# Reading a minibinder interface on aminodeoxychorismate/anthranilate synthase

A phenylalanine juts from a helix of the target, the bacterial aminodeoxychorismate/anthranilate synthase component 2, and meets both a helix and a strand of a 74-residue minibinder. The binder's first helix lies across this ring and its charged neighbours, its second strand pairs with a target strand, and its second helix covers a largely nonpolar patch.

Target sequence: MPLLGICLGHQSIGYAFGGEVVRAERIMHGKVSPVEHDGKTIFAGLPNPFPAGRYHSLLVRPESLPSCLEVSARTAEGEIMGLRHRDYPVEGIQFHPESVLTPQGKRIFRNFLKHIRRKEHG

Starting binder: GREEEREIEREVERIMREPRRVRRLAEELHRRGGGGAYAIIRARGYVILFSVAYSEEAVAELRREFVREIRRAL

Structure prediction before any mutation:
Amino acid sequence: MPLLGICLGHQSIGYAFGGEVVRAERIMHGKVSPVEHDGKTIFAGLPNPFPAGRYHSLLVRPESLPSCLEVSARTAEGEIMGLRHRDYPVEGIQFHPESVLTPQGKRIFRNFLKHIRRKEHG
Amino acid sequence: GREEEREIEREVERIMREPRRVRRLAEELHRRGGGGAYAIIRARGYVILFSVAYSEEAVAELRREFVREIRRAL
């Protein structure tokens, strides 16, 4: 079952597969960060970097990330902003695609749905 | 095709409304001392987990629910 986790959902993906969720060094309440990404799946065709709204005090710890998860997006400071399971159709994003601070946010959802349909048809 | 693209756009608009609604609710509850709000968007072919949480207690409770949803999706 394809799954997208946003913010706490993203953190829950990290946790569920054996990662750690820790207090962020920088707590973000309505702040914009440039997000660098790998241009795959939900990030296909997005500007790199793109501006994203952040509203969180917790992050997935990069140093203990389980090998079944890959980092799909990050800040220049190394904060994980996106995760992808290597085998299951499970992805997470730490930022908020629904926020006015994330102008490209609709494209995240559009790409998610397109990727599901592409797999369904082959 | 063009019909498939229109279906995707309709679904995107539907999906966008839920996180926006949850954010507004969470902000209102936060002003009253509440811990946050969440939604689980389920459709025939996908699941989206979304939340806004302001307290560690709310985070812990929602994490347990979301982990269950993640495992159910596998």

All structures and changes in binding described here are computed predictions, unconfirmed by measurement. Substitutions are always in the binder, and each mutant is compared with the parent sequence, the best design up to that point.

## The first helix and the second helix

What happens when E13Y and M16R enter the first helix, where E13 forms a salt bridge with target K106 and M16 rests against target E98, K106 and F109, the central phenylalanine? The mutant is predicted to bind far more weakly. Y13 only grazes target P97 and E98, R16 finds no stable partner, and the helix loses contacts with target K114 and R117. A charge may be unwelcome beside F109, though this pair alone cannot show that.

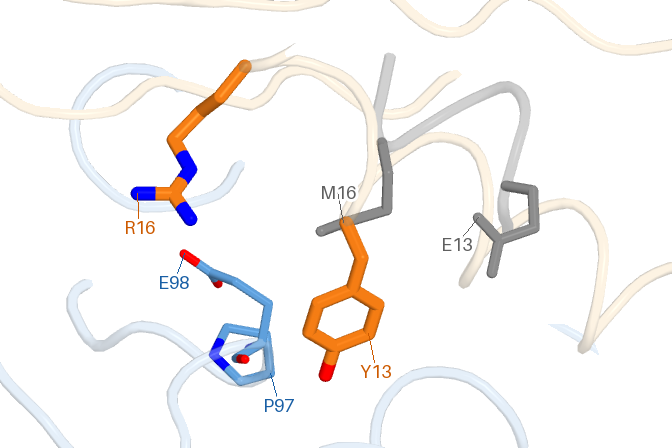
M16R and E13Y near target P97 and E98, with the old binder overlaid on the new pose, old side chains in gray, new ones in orange and target residues in blue. Here and below, any dashes link polar atoms that lie close in one sampled model; some don't hold up in repeat predictions, and the text doesn't count them.

How does R63S fare in the second helix, where the arginine leans on target Y15? Predicted binding is about the same. The serine just brushes target L8 and S12, suggesting that the arginine's contact adds little overall.

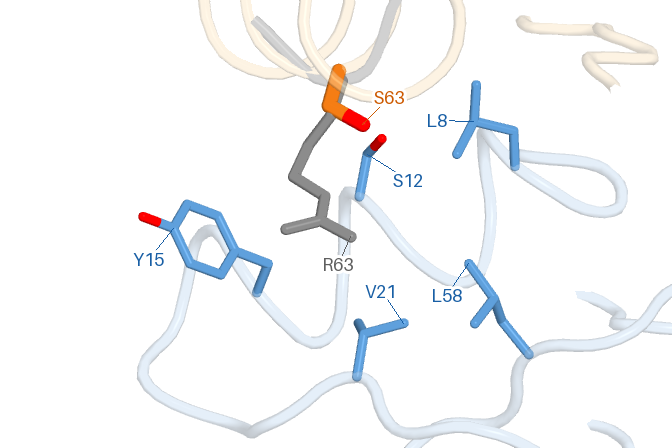
R63S amid target L8, S12 and Y15.

## The paired strand and its surroundings

What follows from I48V and L49I, when I48 touches target F109 and F112, and L49 touches target L3 while its backbone hydrogen-bonds to target L4 and I6? The mutant is predicted to bind about as tightly as the parent sequence. V48 hardly reaches the phenylalanines, but I49 keeps the leucine's contacts. The intact strand pairing probably cushions these conservative changes.

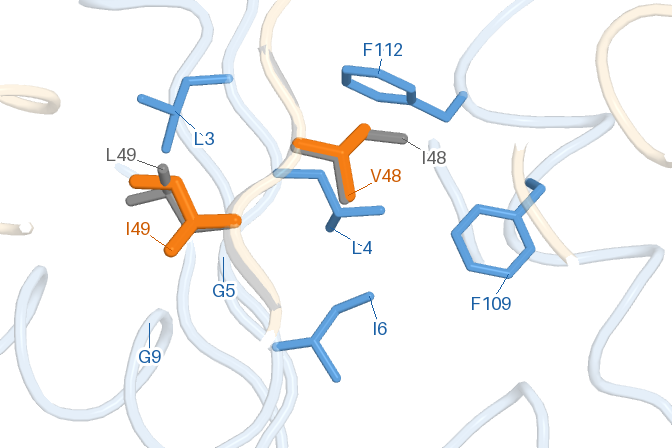
I48V and L49I with target L3, L4, I6, F109 and F112.

Binder V47 pairs with the target backbone at P2 and L4 and touches target L3, while F66 in the second helix covers target L8, G9 and S12. What do V47F and F66T do? Predicted binding hardly moves. F47 keeps the pairing and adds target M1, and T66 hydrogen-bonds to target S12, so new contacts may offset the lost ring.

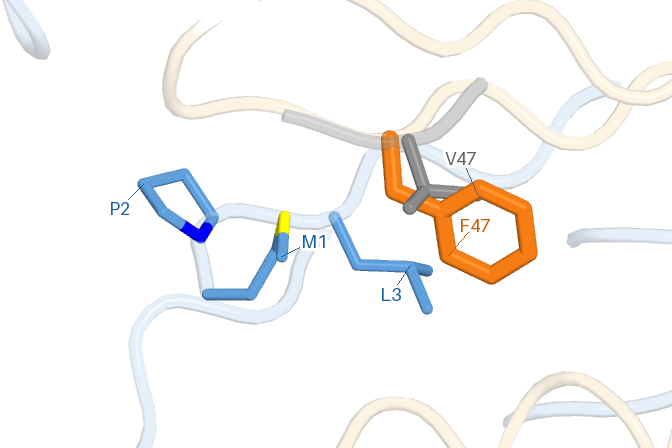
V47F beside target M1, P2 and L3.

What does F50Q do where the strand's phenylalanine lies against target I6, H96 and E98? Binding is predicted to stay level. Glutamine still touches I6 and hydrogen-bonds to H96, while binder R23 loses its own bond to that histidine. This partly polar spot seems to accept either chemistry.

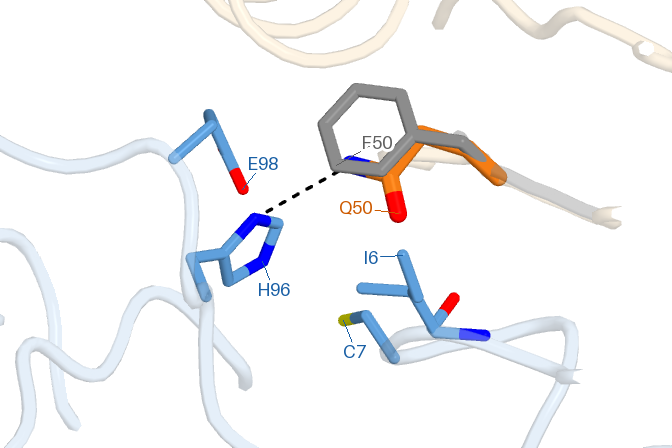
F50Q among target I6, H96 and E98.

Do R44L and E69R matter, given that R44 sits in a loop without a lasting target contact and E69 in the second helix only skims target L3? The prediction is essentially unchanged. L44 finds no partner and R69 skims the same leucine, so both positions are probably too peripheral to count for much.

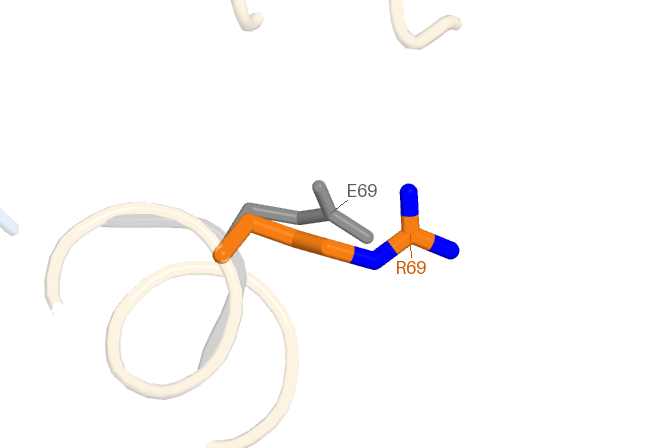
E69R, with no target residue near enough to draw.

## The polar rim

What does E13Y do by itself, replacing the salt bridge partner of target K106? The mutant is predicted to bind much like the parent sequence, although the tyrosine makes no lasting target contact. The bridge appears dispensable, which points to M16R, alone or combined with E13Y, as the source of the earlier large loss.

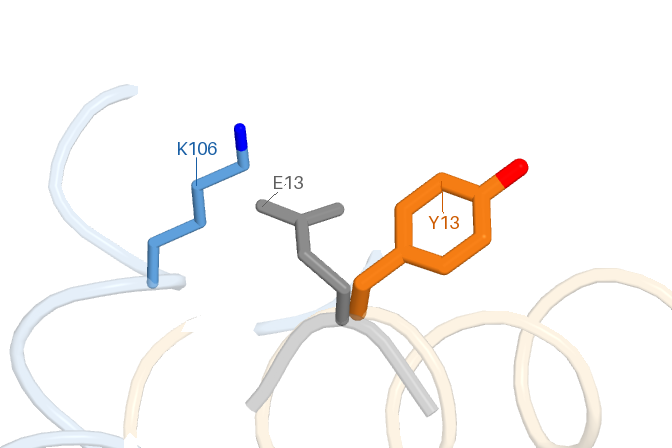
E13Y near target K106.

How does R44M fare at the loop position where arginine has no regular target partner? Predicted binding is again unchanged. Methionine also stays clear of the target, which likely explains why it behaves as leucine does.

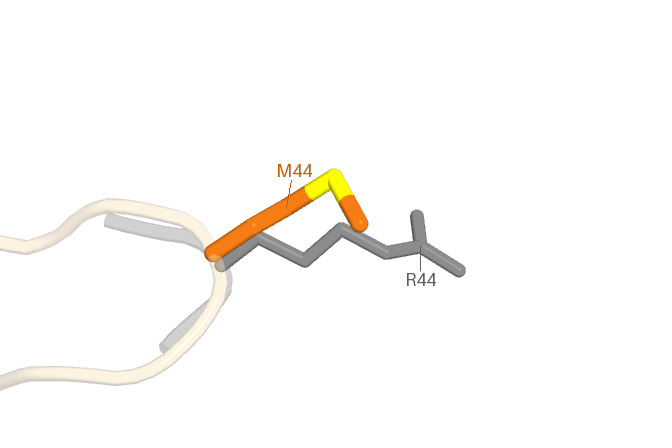
R44M, with no target residue within drawing range.

In the first helix, E9 lies against target R110 and forms a salt bridge with it, while R20 rests on target E98. What comes of E9V with R20K? Binding is predicted to be far weaker. V9 merely grazes target L113, K20 has no stable contact, and binder E7 and I8 let go of target R117. Losing these charged partners may unsettle the helix, but the two substitutions cannot be judged separately.

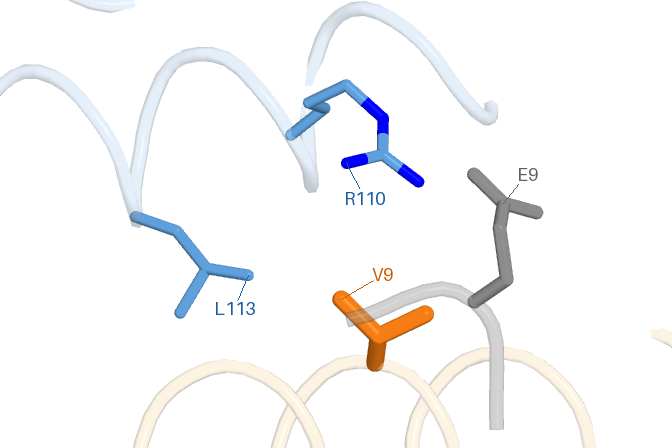
E9V near target R110 and L113, with the old binder overlaid on the new pose.

What about R23S, where the first helix's arginine touches target Y55, hydrogen-bonds to target H96 and forms a salt bridge with target E98? The mutant is predicted to bind about equally well. Serine makes only a hydrogen bond to E98. The arginine's polar contacts may do little more than repay the cost of displacing water and holding a long side chain still.

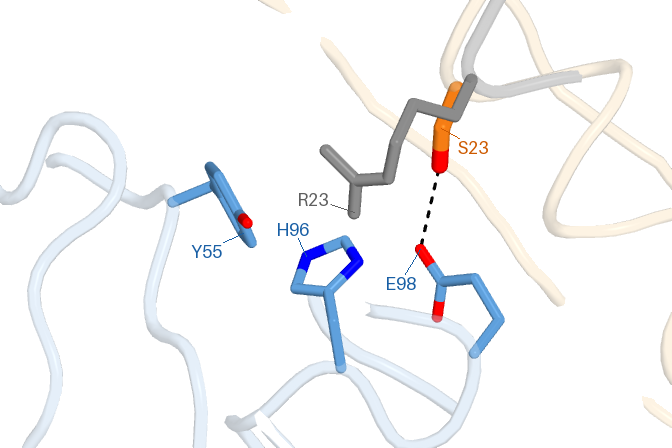
R23S with target Y55, H96 and E98.

## The nonpolar faces of the target helices

What does R63V make of the position where arginine meets target Y15? Predicted binding stays about the same. Valine contacts both target L8 and Y15, so simply touching that pair with a nonpolar side chain seems insufficient for a gain.

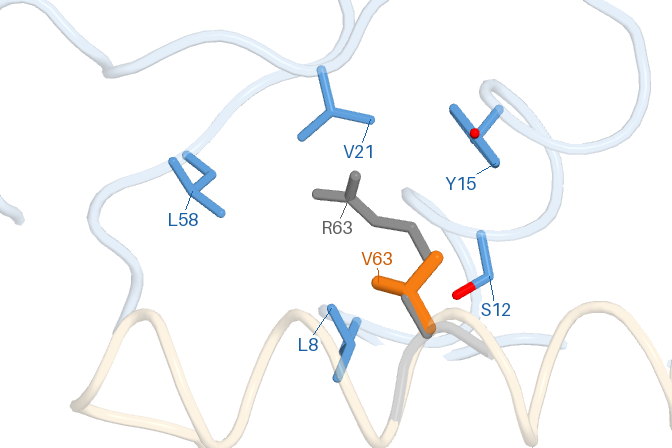
R63V amid target L8, S12 and Y15.

Binder V12 sits among target K106, F109 and R110, and I15, a turn further along the first helix, touches target F109 and L113. How do V12W and I15M fare? The mutant is predicted to bind more weakly. W12 trades R110 for target G105, M15 keeps only F109, and the salt bridge to target K106 passes from binder E13 to E9. Tryptophan may be too bulky here, though the methionine could also contribute.

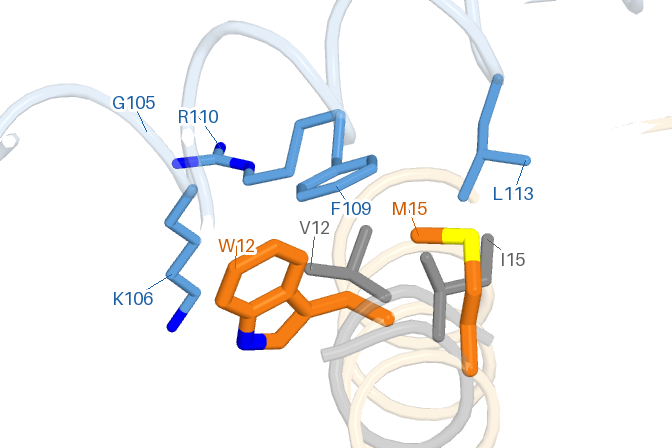
V12W and I15M facing target G105, K106, F109, R110 and L113.

What happens with R63M, another replacement for the arginine against target Y15? This mutant is predicted to bind more tightly and becomes the parent sequence, replacing the starting binder. Methionine lies against target L8 and Y15. Valine does too, so the contacts alone do not explain the gain, but a longer, flexible nonpolar chain may fit more snugly, and methionine suits a helix better.

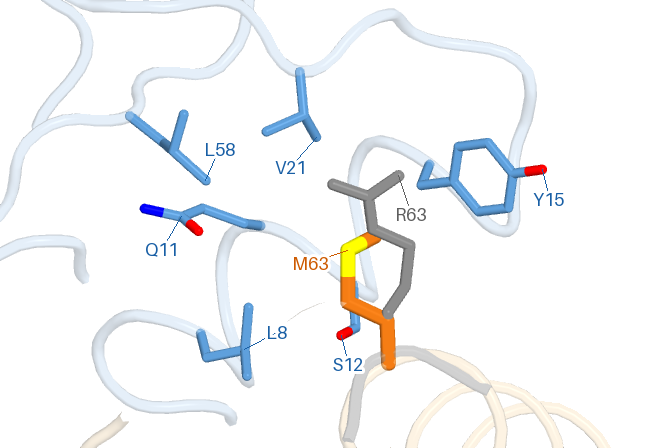
R63M amid target L8, Q11, S12 and Y15.

What is the effect of Y46I on the strand, where tyrosine spans target P2, F112, L113 and I116? The mutant is predicted to bind far more weakly. Isoleucine retains only F112 and I116, and the first helix loses contacts with target E98 and R117. The broad ring probably fills the space between the target's strand and helix in a way isoleucine cannot.

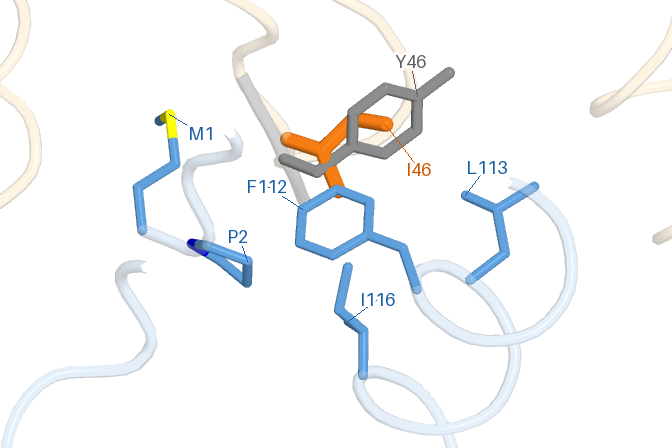
Y46I with target P2, F112, L113 and I116.

## Around target E98 and F109

How does P19L fare in the first helix, where proline touches target E98? Binding is predicted to be tighter, and P19L joins R63M in the parent sequence. Leucine keeps E98 and also reaches target F109. It likely helps by covering more of that ring, and perhaps by restoring the backbone hydrogen bond donor that proline lacks.

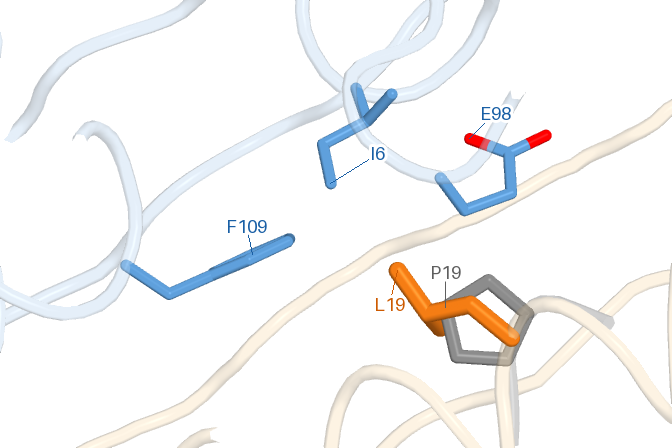
P19L near target I6, E98 and F109.

What do E13A and L19F do, with E13 bridging to target K106 and L19 lying on target E98 and F109? The mutant is predicted to bind more weakly. A13 has no lasting contact, F19 adds target I6, and binder R20 loses its hold on target E98. Since E13Y gives up the same bridge without a predicted cost, crowding by the new ring is plausible, though L19F is not tested alone.

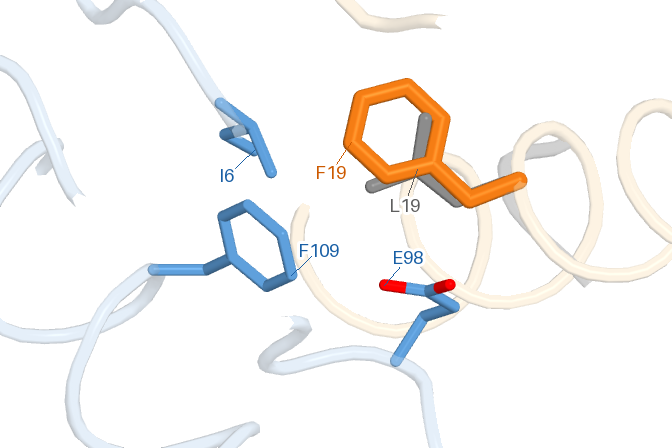
L19F near target I6, E98 and F109.

Binder R23 engages target Y55, H96 and E98, while L62 in the second helix touches target L8. What follows from R23H with L62H? The mutant is predicted to bind more tightly, and both substitutions enter the parent sequence. H23 rests on Y55 and hydrogen-bonds to E98, H62 stays against L8, and the binder strand gains packing against target I6 and L8. The histidines may let the strand settle more closely, but neither can be credited individually.

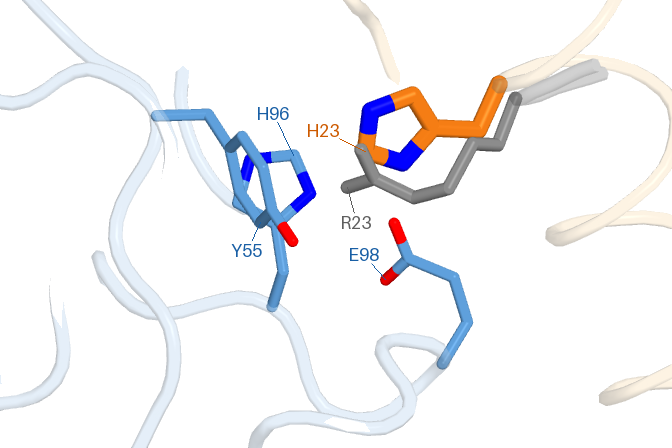
R23H with target Y55, H96 and E98.

What does I15T do where the first helix's isoleucine touches target F109? Predicted binding is about the same, so the parent sequence keeps isoleucine. Threonine still meets F109, suggesting that a smaller branched side chain is enough here.

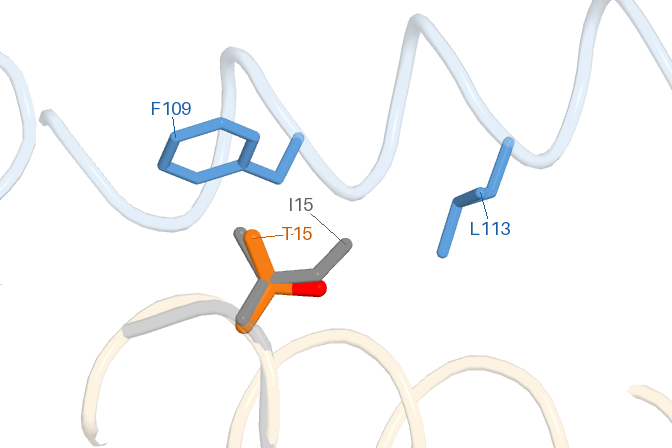
I15T near target F109 and L113.

## The whole interface

The best design carries P19L, R23H, L62H and R63M. It is predicted to bind far more tightly than the starting binder, and its interface is modelled with confidence.

Final binder: GREEEREIEREVERIMRELRRVHRLAEELHRRGGGGAYAIIRARGYVILFSVAYSEEAVAEHMREFVREIRRAL

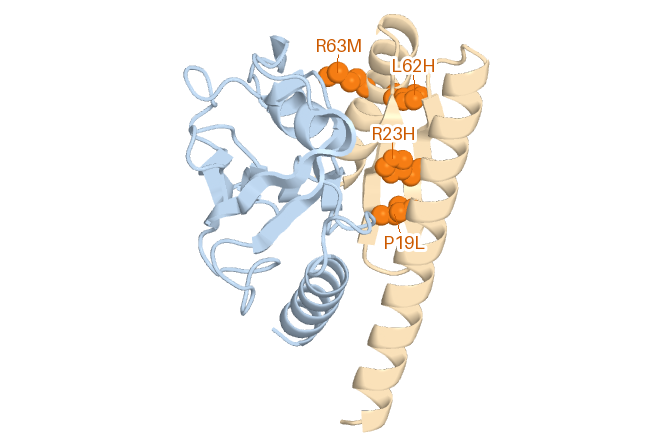
The final complex, with the target in pale blue, the binder in pale orange and side chains that differ from the start as orange spheres.

The predictions favor a binder that pairs its backbone with the target strand through positions 47 and 49 and covers the nonpolar surfaces on either side. On one side, they favor a broad aromatic residue at 46, with medium-sized nonpolar side chains, V12, M16 and L19, around target F109. On the other, they prefer methionine at 63 to arginine, serine or valine against target L8 and Y15. Histidines at 23 and 62 are favored as a pair, and E9 and R20 are best kept opposite target R110 and E98.

Binder positions 13, 15, 44 and 50 tolerate the single substitutions tried, so a visible contact need not be an important one. The predictions argue most directly against replacing the ring at 46 with a smaller branched side chain. From paired substitutions, and so with less certainty, they also advise against a charge at 16, bulky rings at 12 or 19, and giving up E9 and R20 together.